A methionine on one of the target's helices presented a flexible, hydrophobic side chain directly beside an aspartate, and the starting nanobody engaged both. The target was the Immunity protein 35 domain-containing protein from Hyphomicrobiales, possibly just one domain of it. All structures and binding effects described here were computed, not measured.

Target sequence: MDVHNAAEAETIFRTKFLSTLKHDFVVLETQEHDFGWVFLYTTRRYVETKDPSTLVPGSGPVVVLRNGDVVPLTTSAPPDMAIAAFEADWRKAQGR

Starting nanobody: QVQLQESGGGLVQAGGSLRLSCAASGRTFSLNSMGWFRKAPGKEREFVAAINYVLNIIYYADSVKGRFAFSRDNAKNTVYLQMNSLKPEDTAVYYCVAVARVRNSSGRGRLYEYWGQGTQVTVSS

Predicted starting complex, target first:
């Protein structure tokens, strides 16, 4: 399955990943990269209240690849660093 | 394009406190996040704490949550790590890290990491 834009990627993110979770999550940011799209997300309650106690631990970045594969990234590193590491591995696999 | 200068490390007894600082200079307007990793001998590098400026969210590793407090001074492009209730297990070189996001003409982004030289924190028992 080829993913052509952020809207298609977000549908996949919601149907393949967010639907498996029980919290009310919202997308904070969508980033397009050469490999696909990265979704940053948090609870709606955090967006509304700014109360840190409403954050869900382990809500790491999620990649939707251009072939539709969904890759949750590690939470053992800051989101941006996890994304940078994923991109480096992806580029190495591409021979780039 | 971004230079990072850490300070505040040292030797402290278990239960004590230290405050680390990291000042960023250069092209800091593109910074997406800034924070801290640590590397102990015989261990892999591990995340400690960071802020994502776009999301305005501060993150902590489980091992430091409740003991370490992250803060920032945006006017000085500086972040701080207040480390309380220090344990011998916190002994490590602490690195300041910053990530910048750069977009190409097609709007696709790429992330660049910048690392400080590190500051030694030693917690004696």
């Amino acid at each position: 399955m080829d993913v052509h834009n952020a809207a298609e990627a977000e549908t996949i993110f919601r149907t393949k990943f967010l639907s498996t979770l029980k919290h009310d999550f919202v997308v904070l940011e969508t980033q397009e990269h050469d490999f696909g799209w990265v979704f940053l997300y948090t609870t709606r309650r955090y967006v509304e209240t700014k109360d840190p106690s409403t954050l869900v631990p382990g809500s790491g970045p999620v990649v939707v690849l251009r072939n539709g594969d969904v890759v949750p990234l590690t939470t053992s590193a800051p989101p941006d660093m996890a994304i940078a590491a994923f991109e480096a591995d992806w580029r190495k696999a591409q021979g780039r | 394009q971004v230079q990072l200068q850490e300070s505040g490390g040292g030797l402290v007894q278990a239960g004590g406190s230290l405050r680390l600082s990291c000042a960023a200079s250069g092209r800091t307007f593109s910074l997406n996040s800034m924070g801290w990793f640590r590397k102990a001998p015989g261990k892999e590098r591990e995340f400690v704490a960071a802020i994502n400026y776009v999301l305005n969210i501060i993150y902590y590793a489980d091992s430091v949550k409740g003991r370490f407090a992250f803060s920032r001074d945006n006017a000085k492009n500086t972040v701080y790590l207040q480390m309380n209730s220090l344990k011998p297990e916190d002994t490590a070189v602490y690195y300041c890290v910053a990530v910048a996001r750069v977009r190409n003409s097609s709007g696709r982004g790429r992330l660049y990491e910048y690392w400080g030289q590190g500051t030694q924190v030693t917690v004696s028992s």

Numbering ran sequentially along each chain, without an antibody scheme. The methionine, target M81, lay against binder F37, V97 and V99, while target D80 formed hydrogen bonds with binder N32, S33 and N52. The binder's CDR3 also reached a largely acidic strand and loop spanning target E29 to D34. This design served as the first lead.

## Trial 1: G109W and R110K

Together, the CDR3 substitutions G109W and R110K scored below the starting design and were dropped. Binder G109 had hydrogen-bonded through its backbone to target E32 and H33, and binder R110 had sat against the like-charged target R91. The variant could not be placed reliably. Tryptophan may have disturbed a conformation open to glycine, while lysine kept the positive charge.

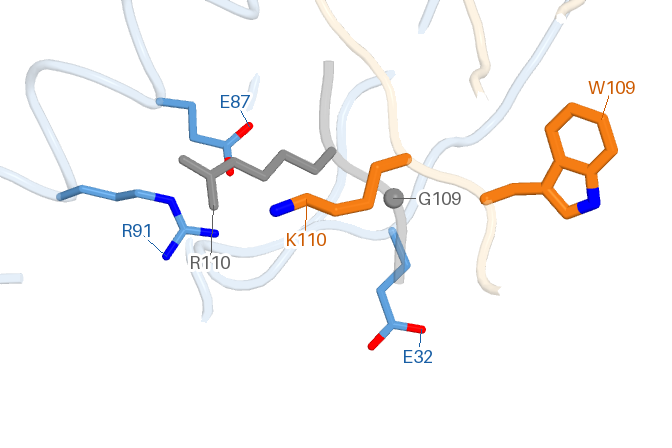
G109W and R110K laid onto the earlier pose, with old side chains gray, new ones orange, and target E32, E87 and R91 blue. The close-ups each come from a single predicted structure, whose polar contacts are dashed; a bond that most other predictions lack is treated as absent in the text.

## Trial 2: V97M

V97M, in CDR3, left predicted binding about unchanged and was not kept. Valine and methionine both touched target M81, so the longer hydrophobic chain apparently added little.

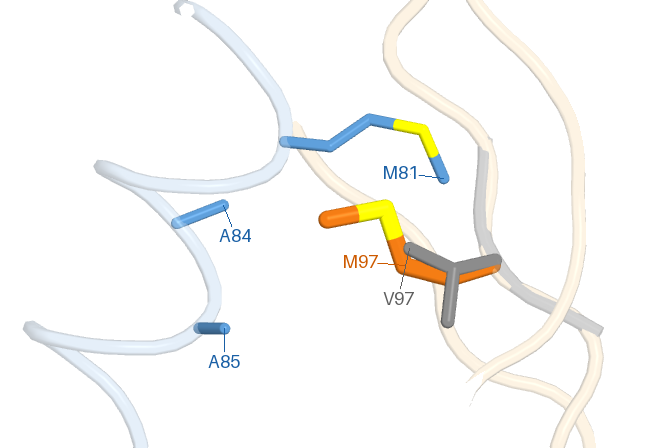
V97M near target M81, A84 and A85, with the old binder laid onto the new pose.

## Trial 3: L111F

L111F, also in CDR3, gave a better predicted binder, which became the current lead. Phenylalanine kept leucine's contacts with target H33, D80, I83 and A84 and added a backbone hydrogen bond to target E87. Its broader ring probably filled this site more fully. Elsewhere, binder F47 reached target M81, while binder A50 left target P78 and binder N52 lost its hydrogen bond to target D80.

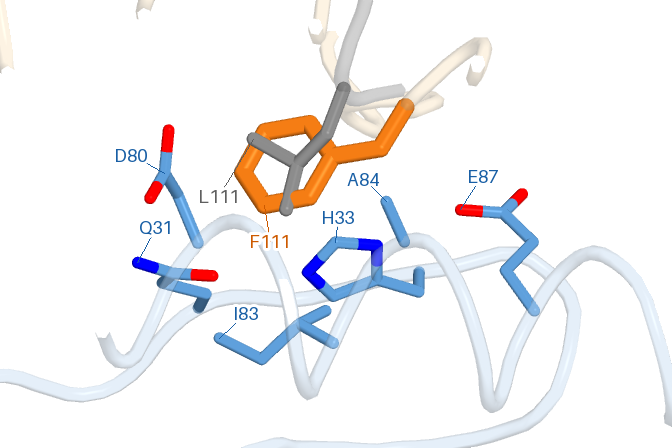
L111F among target H33, D80, I83, A84 and E87.

## Trial 4: Y59K and E113H

Pairing Y59K in CDR2 with E113H in CDR3 was predicted to diminish binding, so the current lead stood. Binder Y59 had rested on target P78 and P79, and binder E113 on target A84. The nanobody now docked differently, with the lysine salt-bridged to target D51 and the histidine against target T42. Losing the favorable pairing of an aromatic ring with prolines may have contributed.

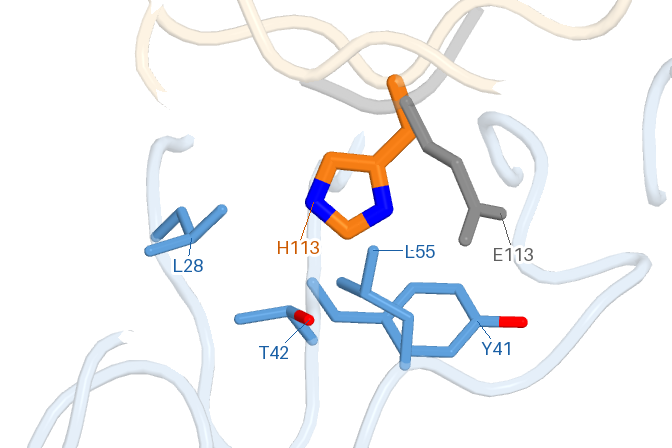
E113H near target Y41, T42 and L55, with the old binder laid onto the new pose.

## Trial 5: F111D

With F111D, the design scored far below the current lead and was set aside. No dependable pose emerged. Replacing the ring with a short carboxylate probably sacrificed hydrophobic contact with target I83 and A84 and brought negative charge toward target D80 and E87.

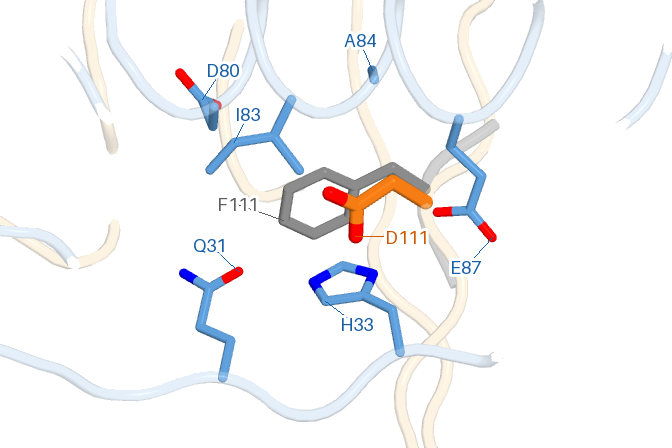
F111D with target H33, D80, I83, A84 and E87.

## Trial 6: A50S and R110Y

A50S in CDR2 and R110Y in CDR3 made a far better predicted binder, and both were carried forward. Binder position 50 touched target M81 before and after. At position 110, an arginine beside target R91 gave way to a tyrosine that contacted and hydrogen-bonded to target D34. Binder F111 gained a backbone hydrogen bond to target R91, binder Y112 settled against that same arginine, and binder E113 reached target A88, although binder Y59 lost target P79. Relief of charge repulsion was a plausible cause, but neither substitution was tested alone.

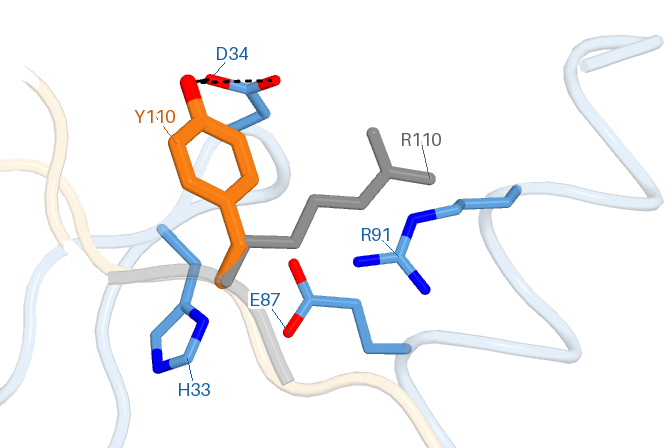
R110Y beside target H33, D34, E87 and R91.

## Trial 7: S33Y and V97Y

S33Y in CDR1, combined with V97Y in CDR3, was predicted to diminish binding sharply, and neither was retained. The serine had hydrogen-bonded to target D80, and the valine had touched target M81. The variant's placement was uncertain, perhaps because two bulky rings crowded this end of the helix.

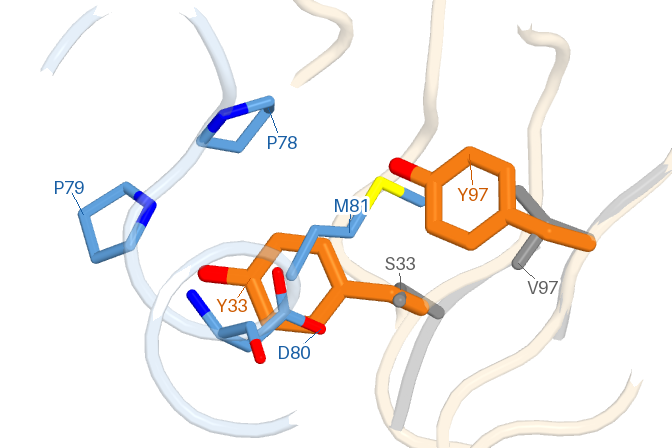
S33Y and V97Y laid onto the earlier pose, near target P78, P79, D80 and M81.

## Trial 8: V54S and E113L

The variant carrying V54S in CDR2 and E113L scored far below the current lead and was discarded. Binder position 54 made no consistent target contact in either form. Leucine at 113 kept target A84 but lost target A88, a small difference that did not explain so large a drop.

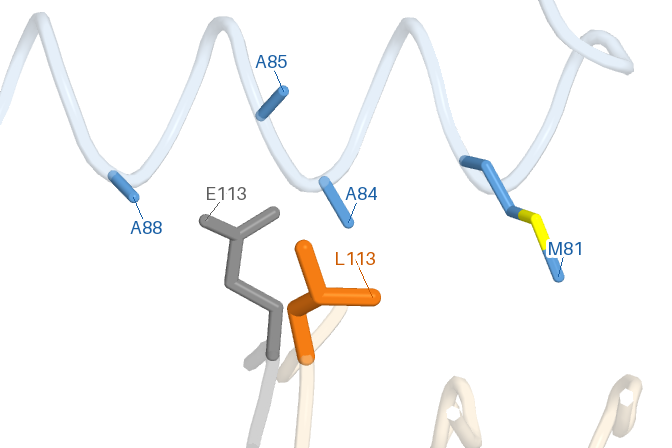
E113L facing target M81, A84, A85 and A88.

## Trial 9: N52L and F111L

N52L in CDR2 plus F111L yielded a far poorer predicted binder, leaving the current lead in place. Binder N52 had only grazed target D80, whereas binder F111 had nestled among target H33, D80, I83 and A84. The variant had no trustworthy pose. Since the starting design had docked with leucine at 111, the smaller side chain there was probably not the whole explanation.

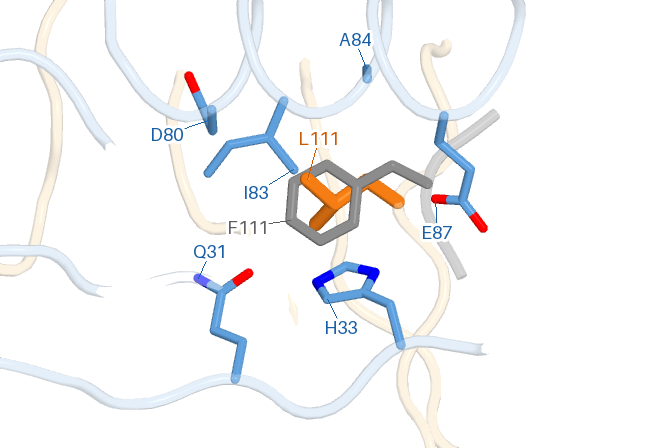
F111L with target H33, D80, I83 and A84.

## Trial 10: Y110R and F111L

Y110R and F111L, which restored two starting residues, scored below the current lead and were not adopted. Binder position 110 gave up its hydrogen bond to target D34 and again put a positive charge near target R91. Leucine at 111 kept the packing partners but lost the backbone hydrogen bonds to target E87 and R91. Binder Y112 and E113 also parted from target R91 and A88, respectively. Binder S50 evidently could not sustain those contacts by itself.

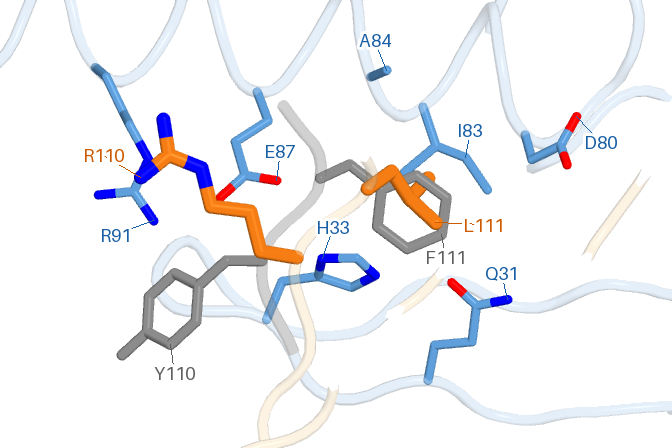
Y110R and F111L near target H33, I83, E87 and R91.

## Trial 11: V99L

On its own, V99L in CDR3 was predicted to diminish binding greatly, so valine stayed. It had lain against target M81 and A84, and with leucine no reliable complex was modelled. Both residues are hydrophobic, which suggested a constraint of size or branching, either against the helix or within the binder's loop.

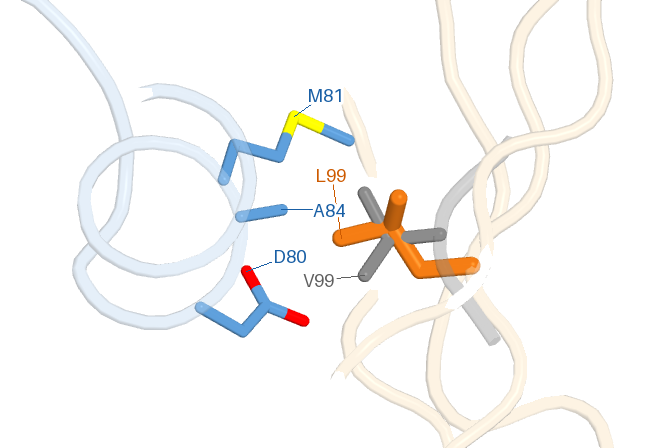
V99L beside target D80, M81 and A84.

## Trial 12: F111Y

F111Y scored above the current lead and replaced it. Tyrosine preserved the contacts with target H33, D80, I83 and A84 and the backbone hydrogen bonds to target E87 and R91. It also hydrogen-bonded to target Q31, so the gain probably came from a hydroxyl finding a polar partner at the edge of the ring's site.

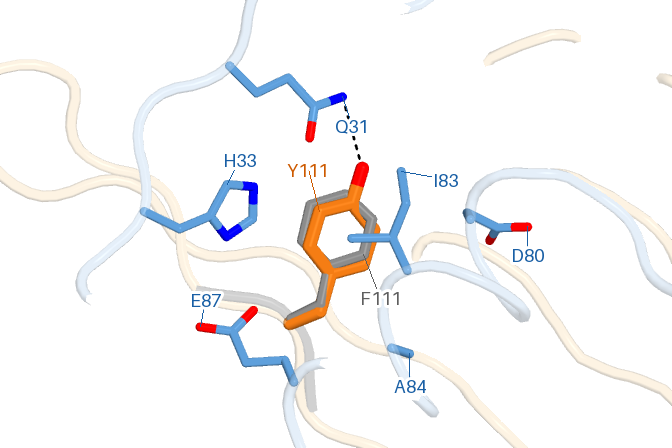
F111Y among target Q31, H33, D80, I83 and A84.

## Trial 13: Y59L and V99G

Introducing Y59L with V99G produced a far poorer predicted binder, and both were abandoned. The tyrosine had contacted target P78, and the valine target M81 and A84. No clear binding mode remained. Lost packing or a more flexible CDR3 could have been responsible, but the two substitutions could not be disentangled.

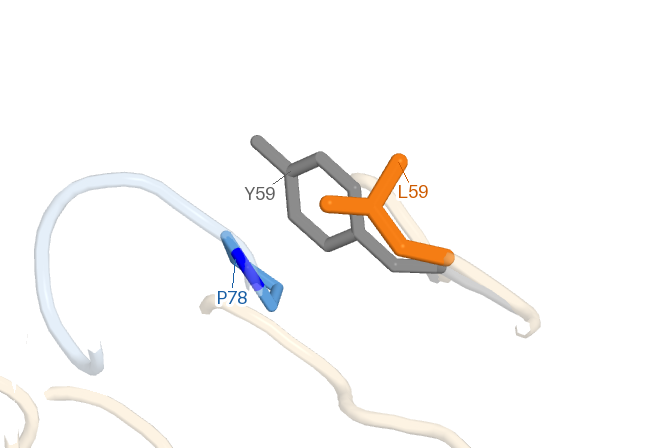
Y59L laid onto the earlier pose, next to target P78.

## Trial 14: Y110V and E113A

Y110V and E113A were jointly predicted to boost binding, and this variant became the current lead. Binder position 110 exchanged target D34 for contacts with target E32 and H33. Alanine at 113 stayed on target A84 and made a backbone hydrogen bond to target E87, giving up glutamate's contacts with target A85 and A88.

The framework also became more involved. Binder F37 reached target A85, and binder R45 hydrogen-bonded to that residue's backbone and formed a salt bridge with target D89. Meanwhile binder V99 left target M81 and A84, and binder R108 lost its packing against target E32. The smaller side chains may have let the nanobody reseat along the helix, though neither could be credited separately.

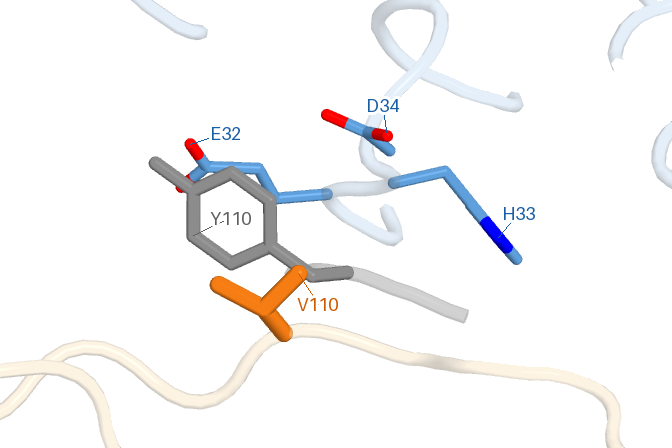
Y110V near target E32, H33 and D34, with the old binder laid onto the new pose.

## Trial 15: A113R

A113R gave a poorer predicted binder, so alanine was kept. Arginine touched target A85 in place of A84 and E87. Binder F37 lost target A85, and binder R45 lost its bonds to target A85 and D89. Renewed contacts from binder V99 to the helix and binder R101 to target Q31 did not compensate. This supported the inference that a small residue at 113 let the framework approach.

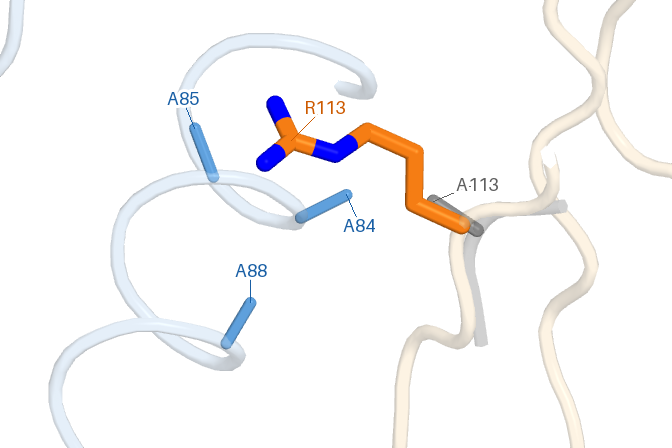
A113R near target A84, A85 and A88, with the old binder laid onto the new pose.

## Trial 16: S50D

After S50D, the design scored far below the current lead, which was retained. Serine had sat against target M81, but aspartate only brushed target P78 in a shifted pose. Alanine and serine had both fitted here, so a larger, charged group was probably costly to bury beside the methionine.

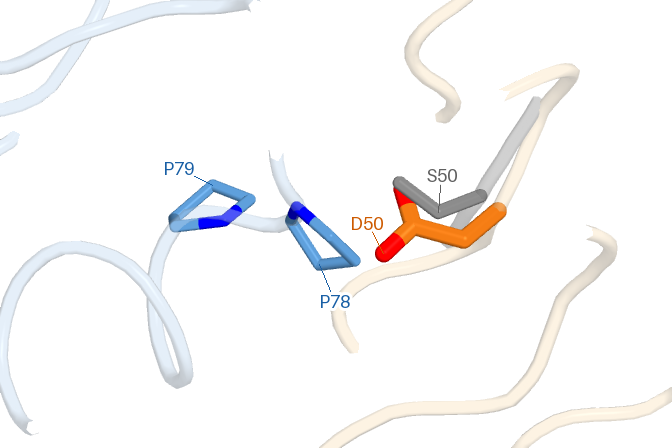
S50D near target P78 and P79, with the old binder laid onto the new pose.

## Trial 17: S33N and R108I

S33N in CDR1 and R108I in CDR3 together were predicted to diminish binding and were not kept. Asparagine touched target D80 and M81 without reproducing serine's hydrogen bond to the aspartate. Isoleucine made only slight contact with target E32, where arginine had formed a salt bridge. Either lost polar interaction could have mattered.

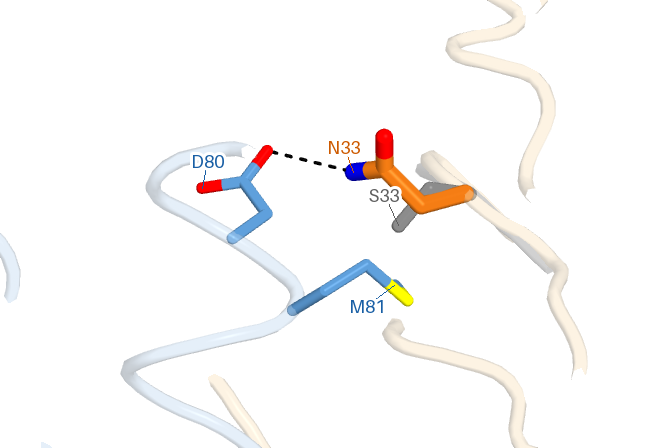
S33N beside target D80 and M81.

## What the predictions favored

The best design came from trial 14. It differed from the start by A50S, R110V, L111Y and E113A and was a far better predicted binder, with a confidently modelled interface.

Final nanobody: QVQLQESGGGLVQAGGSLRLSCAASGRTFSLNSMGWFRKAPGKEREFVASINYVLNIIYYADSVKGRFAFSRDNAKNTVYLQMNSLKPEDTAVYYCVAVARVRNSSGRGVYYAYWGQGTQVTVSS

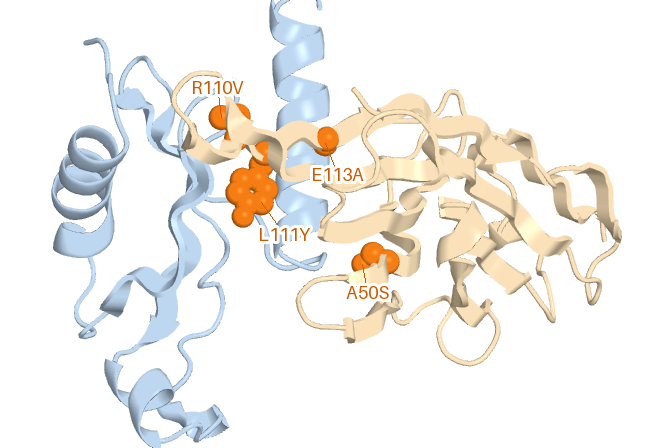
The final complex, with the target pale blue, the binder pale orange and side chains that differ from the start as orange spheres.

The predictions favored an uncharged, mostly hydrophobic surround for target M81, built from binder F37, F47, V97 and a small residue at 50, with aromatic binder F47 and Y59 covering target P78. At binder 111 they preferred an aromatic ring, with tyrosine the best tried. In the final model that tyrosine had changed partners, lying against target Q31 and H33, hydrogen-bonding to target E29, and using its backbone to bond with target E32 and H33.

The better-scoring combinations had a neutral residue at binder 110, and the best had alanine at 113 against the helix. Polar links completed the interface: binder S33 to target D80, and binder R45 and R108 to target D89 and E32, respectively.

Single substitutions argued against aspartate at binder 50 or 111, leucine in place of valine at 99, and arginine at 113. Paired substitutions suggested, less certainly, avoiding positive charge at binder 110, large rings at 33, 97 or 109, and the loss of binder Y59 or R108.